# Substitutions in a nanobody against a BrnT family toxin

The target is a bacterial BrnT family toxin: MARARFEWDSKKDEGNPEKHGVSFARAQFAFADPHRVIAEDIQHSSDERRHYCFGWVDGGILTVRFTFRNDVIRIFGAGYWRKGRRIYERENKIHRRASRRPQGYS

The starting nanobody, numbered sequentially rather than by an antibody scheme: QWQLVESGGGLVQAGGSLRLSCTASGFTSSIFLTGWYRQTAGNEREWVAFILSSGAINYADSVKGRFTISRDNAKNTVYLQMNSLKPEDTAVYYCATTGLWRRGYDSWGQGTPVTVSS

The predicted pose of the binder on its target:
Amino acid sequence: MARARFEWDSKKDEGNPEKHGVSFARAQFAFADPHRVIAEDIQHSSDERRHYCFGWVDGGILTVRFTFRNDVIRIFGAGYWRKGRRIYERENKIHRRASRRPQGYS
Amino acid sequence: QWQLVESGGGLVQAGGSLRLSCTASGFTSSIFLTGWYRQTAGNEREWVAFILSSGAINYADSVKGRFTISRDNAKNTVYLQMNSLKPEDTAVYYCATTGLWRRGYDSWGQGTPVTVSS
Repeated sequence: MARARFEWDSKKDEGNPEKHGVSFARAQFAFADPHRVIAEDIQHSSDERRHYCFGWVDGGILTVRFTFRNDVIRIFGAGYWRKGRRIYERENKIHRRASRRPQGYS
Repeated sequence: QWQLVESGGGLVQAGGSLRLSCTASGFTSSIFLTGWYRQTAGNEREWVAFILSSGAINYADSVKGRFTISRDNAKNTVYLQMNSLKPEDTAVYYCATTGLWRRGYDSWGQGTPVTVSS
């Protein structure tokens, strides 16, 4: 059974908390949000497909920028950006029948 | 695609221990997350713990230090070791798993009841 792996540049990970308030090690938890939103960055996916994952991490909606190839999730950016928060909120408000986000994690 | 079977629930006295198992079977694709949830009567399901394919683990505050999640890849099984059980841990425990691209969890088990008596 194949399992998707997480990878990232360790130097970018070390610098990301100072710039954006989150490490990539923490950013992987956005993928655990059952209400997460995944979207492709069509404008910037010419040679390698680039994606966003919008998910709840540490009390906020995190935007995670990643690529996926050969069962590897490579994180190359993460931050608590207002545009990603708006996308997440819009997509999840449309799902009134799906009820609420799971309680007890952030 | 996945079928999940929980086991290991039962009746235990407060302070006791149980080990829950979640075994995945059937045709599988890439799995990147397996998690445990629990539900008491009249309440929403509450997440308990999850493990990512990377091995990264997170726990709900209410179970930290008492519960341990682990994985046996050869058996396609995720375990929840529950120690120092309290009556408040009484619930039906569910496991769930997901792949990358689907919203929500792809598969849920039918649940295994846990009762912790005083």

All structures and shifts in binding described here come from computation, not experiment.

## 1. Positions 32 and 103

The first mutant changes the binder's phenylalanine 32 to asparagine and arginine 103 to glycine. Phe32, in CDR1, rests against target Phe6 and Phe31, while Arg103, in CDR3, hydrogen-bonds to target Asn92. Does this mutant lose affinity?

Yes, predicted affinity is lost, and the starting sequence remains the working design. No reliable bound structure emerges. Removing an aromatic contact could be responsible, as could loosening CDR3 with glycine.

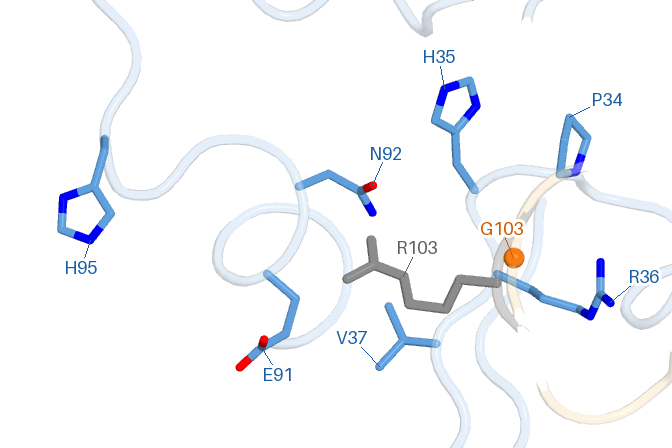
Arginine 103 to glycine near target Arg36 and Asn92, with the old side chain gray, the new residue orange and the target blue. Throughout, dashed lines are the polar contacts of just the one model drawn; the discussion ignores those that don't recur across predictions.

## 2. Positions 53, 102 and 103

Next come serine 53 to valine in CDR2, with arginine 102 to leucine and arginine 103 to phenylalanine in CDR3. The original residues hydrogen-bond to target Ala4, Arg36 and Asn92 respectively, Arg102 through its backbone. Is this mutant a weaker or stronger partner?

Weaker, the prediction suggests, so it is set aside. Its placement on the target is uncertain, but the hydrophobic replacements cannot make the side-chain hydrogen bonds of Ser53 and Arg103, which may matter.

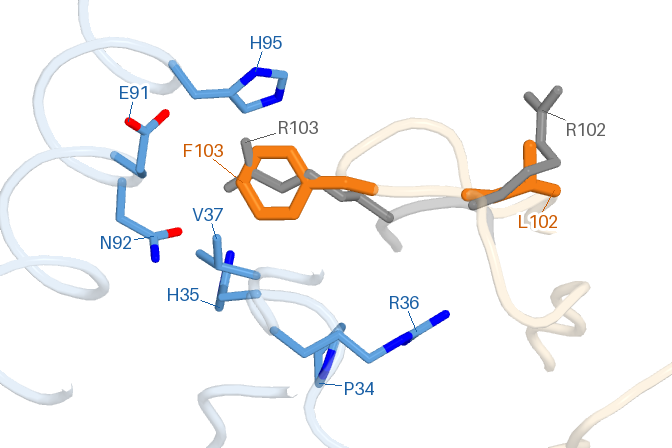
Arginine 102 to leucine and arginine 103 to phenylalanine, near target Arg36 and Asn92.

## 3. Positions 56 and 103

Ala56, in CDR2, touches target Phe29, and Arg103 bonds to target Asn92. Does changing alanine 56 to leucine and arginine 103 to serine reduce affinity?

No, predicted affinity rises greatly, and this becomes the working design. Leu56 lies against target Gln28 and Phe29, while Ser103 hydrogen-bonds to the backbone of target Arg36. In CDR1, a backbone bond to target Ala2 passes from Ile31 to Ser29. Leucine plausibly buries more nonpolar surface, though either substitution could contribute.

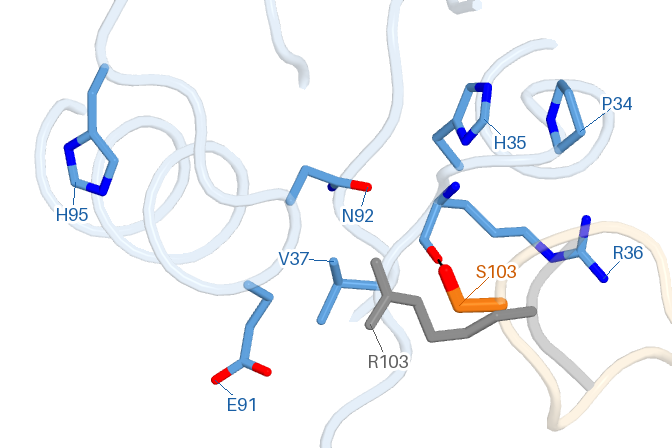
Arginine 103 to serine, with target His35, Arg36 and Asn92.

## 4. Position 58

Asn58, in CDR2, also leans on target Phe29. Does the binder lose affinity on changing asparagine 58 to aspartate?

No, it gains affinity in the model, and Asp58 is carried forward. It still touches Phe29, so contacts do not explain the gain. With the shape nearly unchanged, the negative charge may be what suits this arginine-rich target.

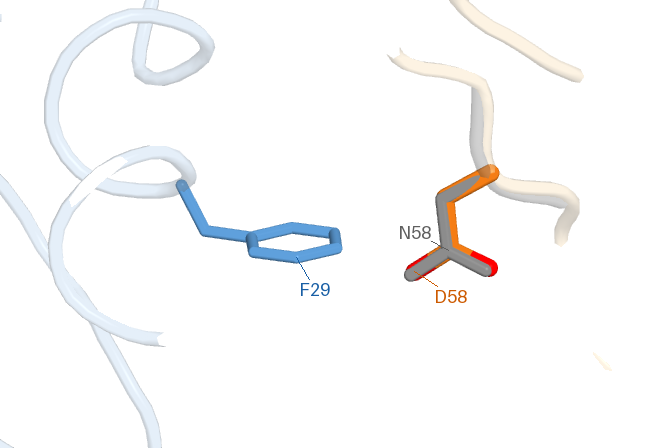
Asparagine 58 to aspartate, beside target Phe29.

## 5. Position 104

The binder's Gly104, in CDR3, shares a backbone hydrogen bond with target Pro34. Does glycine 104 to leucine make a weaker or stronger partner?

A weaker one is predicted, so glycine stays. Leu104 meets target His35, but the Pro34 bond disappears, along with the bond from Ser103 to target Arg36. Accommodating leucine probably nudges the loop out of alignment.

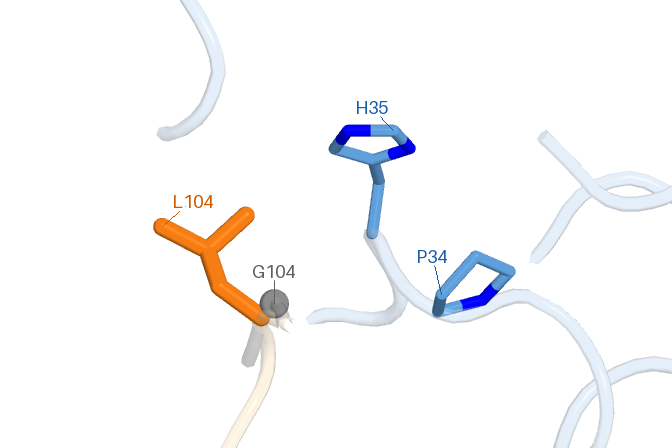
Glycine 104 to leucine, beside target Pro34 and His35.

## 6. Positions 28, 33 and 105

This mutant combines threonine 28 to alanine and leucine 33 to phenylalanine in CDR1 with tyrosine 105 to phenylalanine in CDR3. Thr28 grazes target Met1, Leu33 covers target Ala32 and Pro34, and Tyr105 also meets that proline. Do these substitutions reduce affinity?

Yes, computed affinity falls sharply, and none is kept. Ala28 has no stable contact, Phe105 retains Pro34, and Phe33 holds only Ala32. Binder Leu52 also loses target Phe31. A ring may fit poorly at 33, but its effect is not isolated.

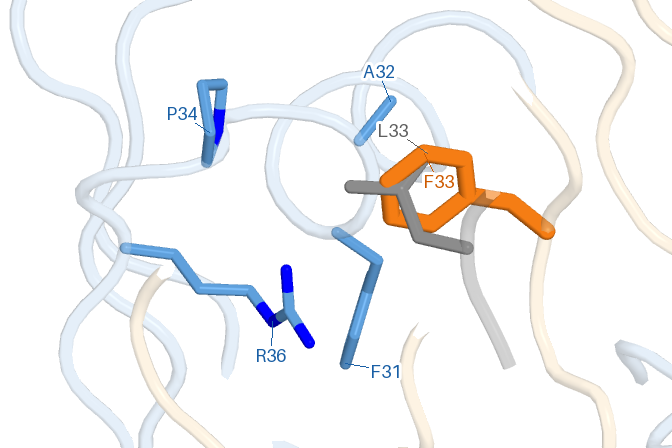
Leucine 33 to phenylalanine, with target Ala32 and Pro34.

## 7. Position 56

Leu56 lies across target Gln28 and Phe29. Is affinity lost on returning leucine 56 to alanine?

Yes, the predicted loss is large, and leucine stays. Ala56 reaches only Phe29, and binder Leu33 and Leu52 lose target Pro34 and Phe31 respectively. New contacts, including a salt bridge from Asp58 to target Arg26, do not compensate. This single substitution supports the idea that leucine's hydrophobic bulk helps seat the binder.

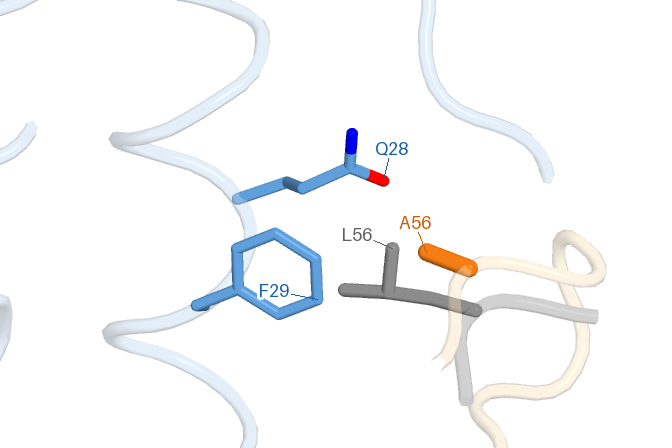
Leucine 56 to alanine, beside target Gln28 and Phe29.

## 8. Positions 29 and 100

Ser29, in CDR1, makes a backbone bond with target Ala2. Leu100, in CDR3, nestles among target Phe31, Phe68 and Ile73, its backbone bonding to target Arg36. With serine 29 to arginine and leucine 100 to glutamine, is the binder a weaker or stronger partner?

Much weaker, by prediction, and both are dropped. The complex cannot be modelled with confidence. Burying a polar amide in a hydrophobic patch is a likely cost, although Arg29 may share the blame.

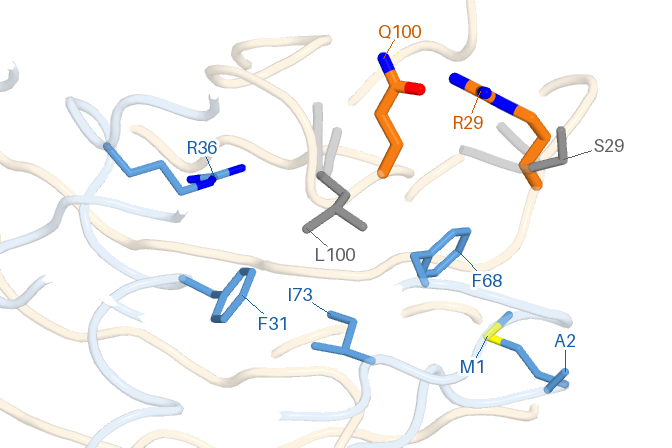
Serine 29 to arginine and leucine 100 to glutamine, with target Ala2, Phe31, Phe68 and Ile73.

## 9. Positions 31, 52 and 53

Ile31, in CDR1, brushes target Met1 and Ala2. In CDR2, Leu52 contacts target Phe6, Phe31 and Ala32, and Ser53 bonds to the backbone of target Ala4. Do isoleucine 31 to valine, leucine 52 to phenylalanine and serine 53 to asparagine reduce affinity?

Yes, modelled affinity drops steeply, so the working design stands. Val31 makes no lasting contact, Phe52 keeps leucine's partners, and Asn53 bonds to both Ala2 and Ala4. However, the binder shifts, and its Ser29 and Ser54 lose their backbone bonds to the target. The larger CDR2 residues may be displacing it.

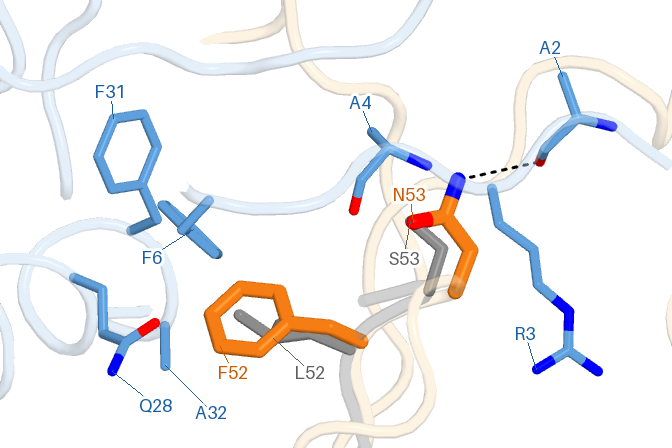
Leucine 52 to phenylalanine and serine 53 to asparagine, with target Ala2, Ala4, Phe6 and Phe31.

## 10. Positions 29 and 58

Ser29 bonds to target Ala2, and Asp58 touches target Phe29. Does a mutant carrying serine 29 to tyrosine and aspartate 58 to valine lose affinity?

Yes, a large loss is computed, and neither is kept. Tyr29 has no steady partner, and although Val58 still touches Phe29, binder Phe50 no longer does. The missing backbone bond, the missing charge or both could be responsible.

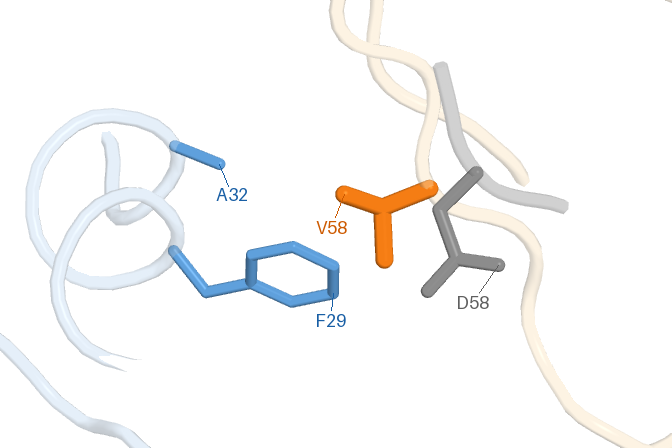
Aspartate 58 to valine, with target Phe29 and Ala32.

## 11. Position 58

Asp58 sits against an aromatic residue, target Phe29. Does aspartate 58 to phenylalanine give a weaker or stronger partner?

Far weaker, it appears from the model, so aspartate remains. Phe58 contacts target Phe29 and Ala32, but binder Ser29 loses its backbone bond, and Leu33 and Leu52 lose some packing. Extra local contact seems a poor exchange for the charge and the fit elsewhere.

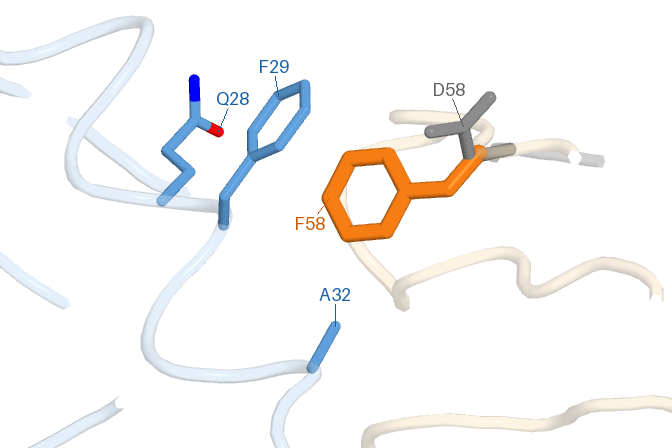
Aspartate 58 to phenylalanine, with target Gln28, Phe29 and Ala32.

## 12. Positions 57, 102 and 103

Ile57, in CDR2, skims target Phe29, while Arg102 and Ser103 both hydrogen-bond to target Arg36. Do isoleucine 57 to arginine, arginine 102 to histidine and serine 103 to glutamine reduce affinity?

No, predicted affinity increases, and all three enter the working design. Arg57 has no stable contact, and His102 only grazes Arg36. Gln103 rests on target His35 and bonds to target Asn92, while Leu100 gains target Ile38. Glutamine's reach may help, as may removing a positive charge near Arg36, but the effects cannot be separated.

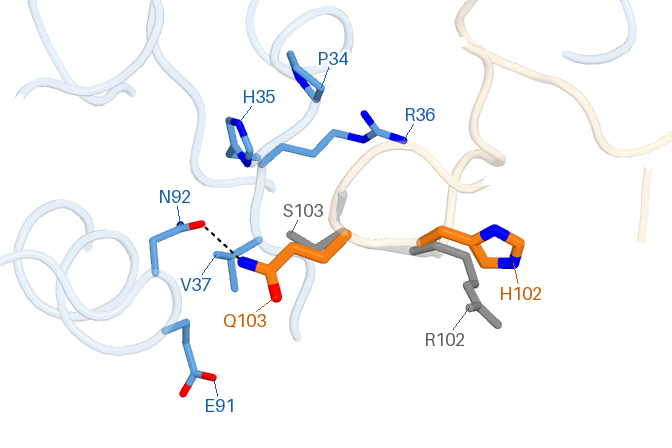
Arginine 102 to histidine and serine 103 to glutamine, with target His35, Arg36 and Asn92.

## 13. Position 33

Leu33 spans target Ala32 and Pro34. Does the binder lose affinity with leucine 33 to valine?

Yes, the expected loss is large, and leucine is retained. Val33 gives up both contacts and merely brushes target Phe31 and Arg36, while binder Leu52 and Leu100 lose some packing. Valine is hydrophobic too, so leucine's length and shape probably matter.

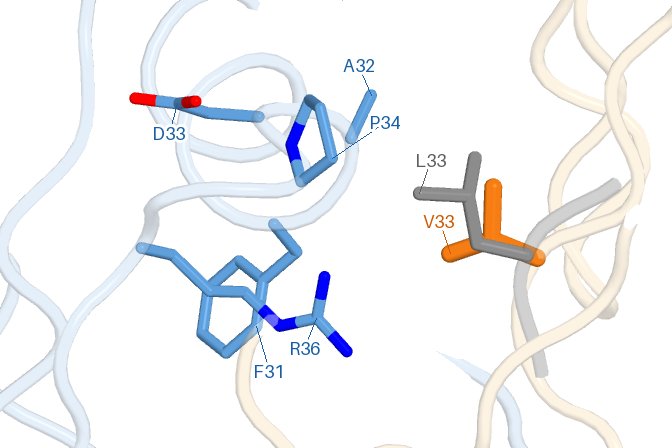
Leucine 33 to valine, with target Phe31, Ala32, Pro34 and Arg36.

## 14. Positions 31, 57 and 102

Binder Ile31 and Arg57 now lack steady contacts, and His102 lightly touches target Arg36. Do isoleucine 31 to tyrosine, arginine 57 to phenylalanine and histidine 102 to tryptophan make a weaker or stronger partner?

Weaker, according to the prediction, so the working design is unchanged. Tyr31 and Phe57 just reach target Ala2 and Phe29 respectively, and the Trp102 backbone bonds to Arg36. These contacts leave the decline unexplained.

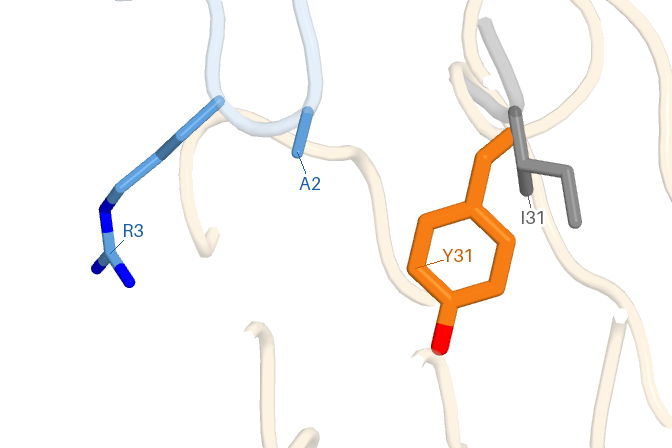
Isoleucine 31 to tyrosine, near target Ala2 and Arg3.

## 15. Positions 58, 103 and 104

Asp58 meets target Phe29, Gln103 engages target His35 and Asn92, and Gly104 bonds to target Pro34. Do aspartate 58 to asparagine, glutamine 103 to threonine and glycine 104 to tyrosine reduce affinity?

Yes, computed affinity decreases, and the mutant is set aside. Tyr104 keeps the backbone bond and adds target His35, Asn92 and His95, but Thr103 makes only glancing contacts. Asn58 still meets Phe29, yet reverses an earlier gain. Losses at 58 and 103 may outweigh anything tyrosine adds.

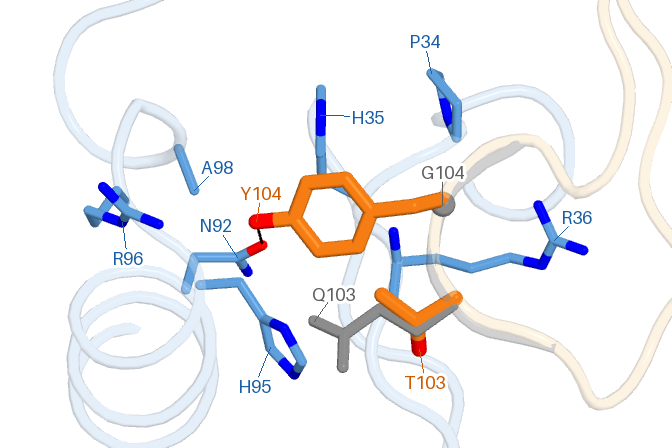
Glutamine 103 to threonine and glycine 104 to tyrosine, with target Pro34, His35, Asn92 and His95.

## 16. Positions 56 and 103

Leu56 covers target Gln28 and Phe29, and Gln103 reaches target His35 and Asn92. Does a mutant with leucine 56 to alanine and glutamine 103 to threonine lose affinity?

Yes, predicted affinity falls heavily, and neither is adopted. Ala56 touches both of leucine's partners here, but Asp58 loses Phe29, and Thr103 only skims target Pro34 and Arg36. Alanine was already costly alone, so the amount of surface buried probably matters more than which residues are touched. Threonine may add to the loss.

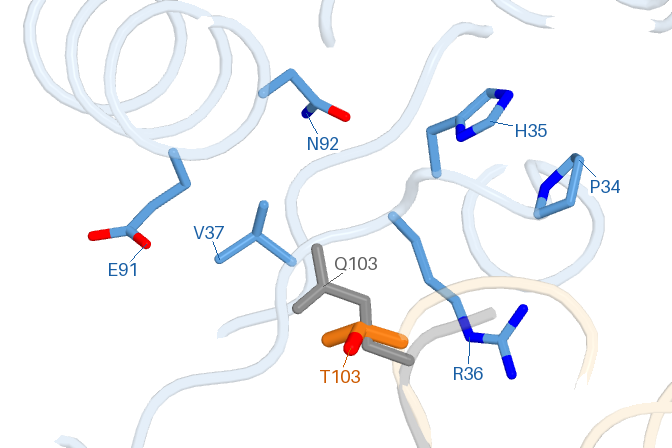
Glutamine 103 to threonine, with target His35, Arg36 and Asn92.

## What the predictions favor

The best design is mutant 12, predicted to bind far better than the start. It carries alanine 56 to leucine, isoleucine 57 to arginine, asparagine 58 to aspartate, arginine 102 to histidine and arginine 103 to glutamine.

Its sequence: QWQLVESGGGLVQAGGSLRLSCTASGFTSSIFLTGWYRQTAGNEREWVAFILSSGLRDYADSVKGRFTISRDNAKNTVYLQMNSLKPEDTAVYYCATTGLWHQGYDSWGQGTPVTVSS

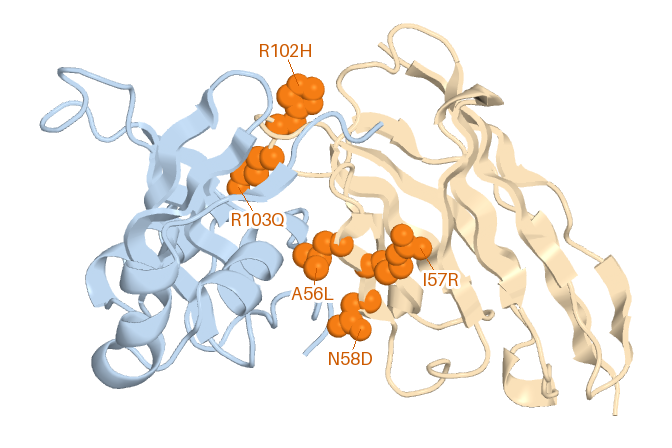
The final complex, with the target pale blue, the binder pale orange and side chains that differ from the start as orange spheres.

The predictions favor closely fitted hydrophobic side chains: Leu33 on target Ala32 and Pro34, Leu52 on target Phe6 and Phe31, Leu56 on target Gln28 and Phe29, and Leu100 among target Phe31, Ile38, Phe68 and Ile73. Single substitutions support Leu33 and Leu56 most directly. Binder Phe32, Phe50 and Trp101 extend this nonpolar surface.

Around it, they favor polar residues: aspartate at 58, serines at 53 and 54 bonding to target Ala4, and, less certainly, glutamine at 103 reaching target Asn92. The CDR3 backbone bonds to target Pro34 and Arg36 appear worth preserving, with glycine preferred to leucine at 104.

They argue against shortening the binder's Leu33 or Leu56 and against hydrophobic residues at 58. Combined mutants also caution against polar residues at 32 or 100 and rings at 33 or 52. On this target, an added contact is worth judging by what it disturbs elsewhere.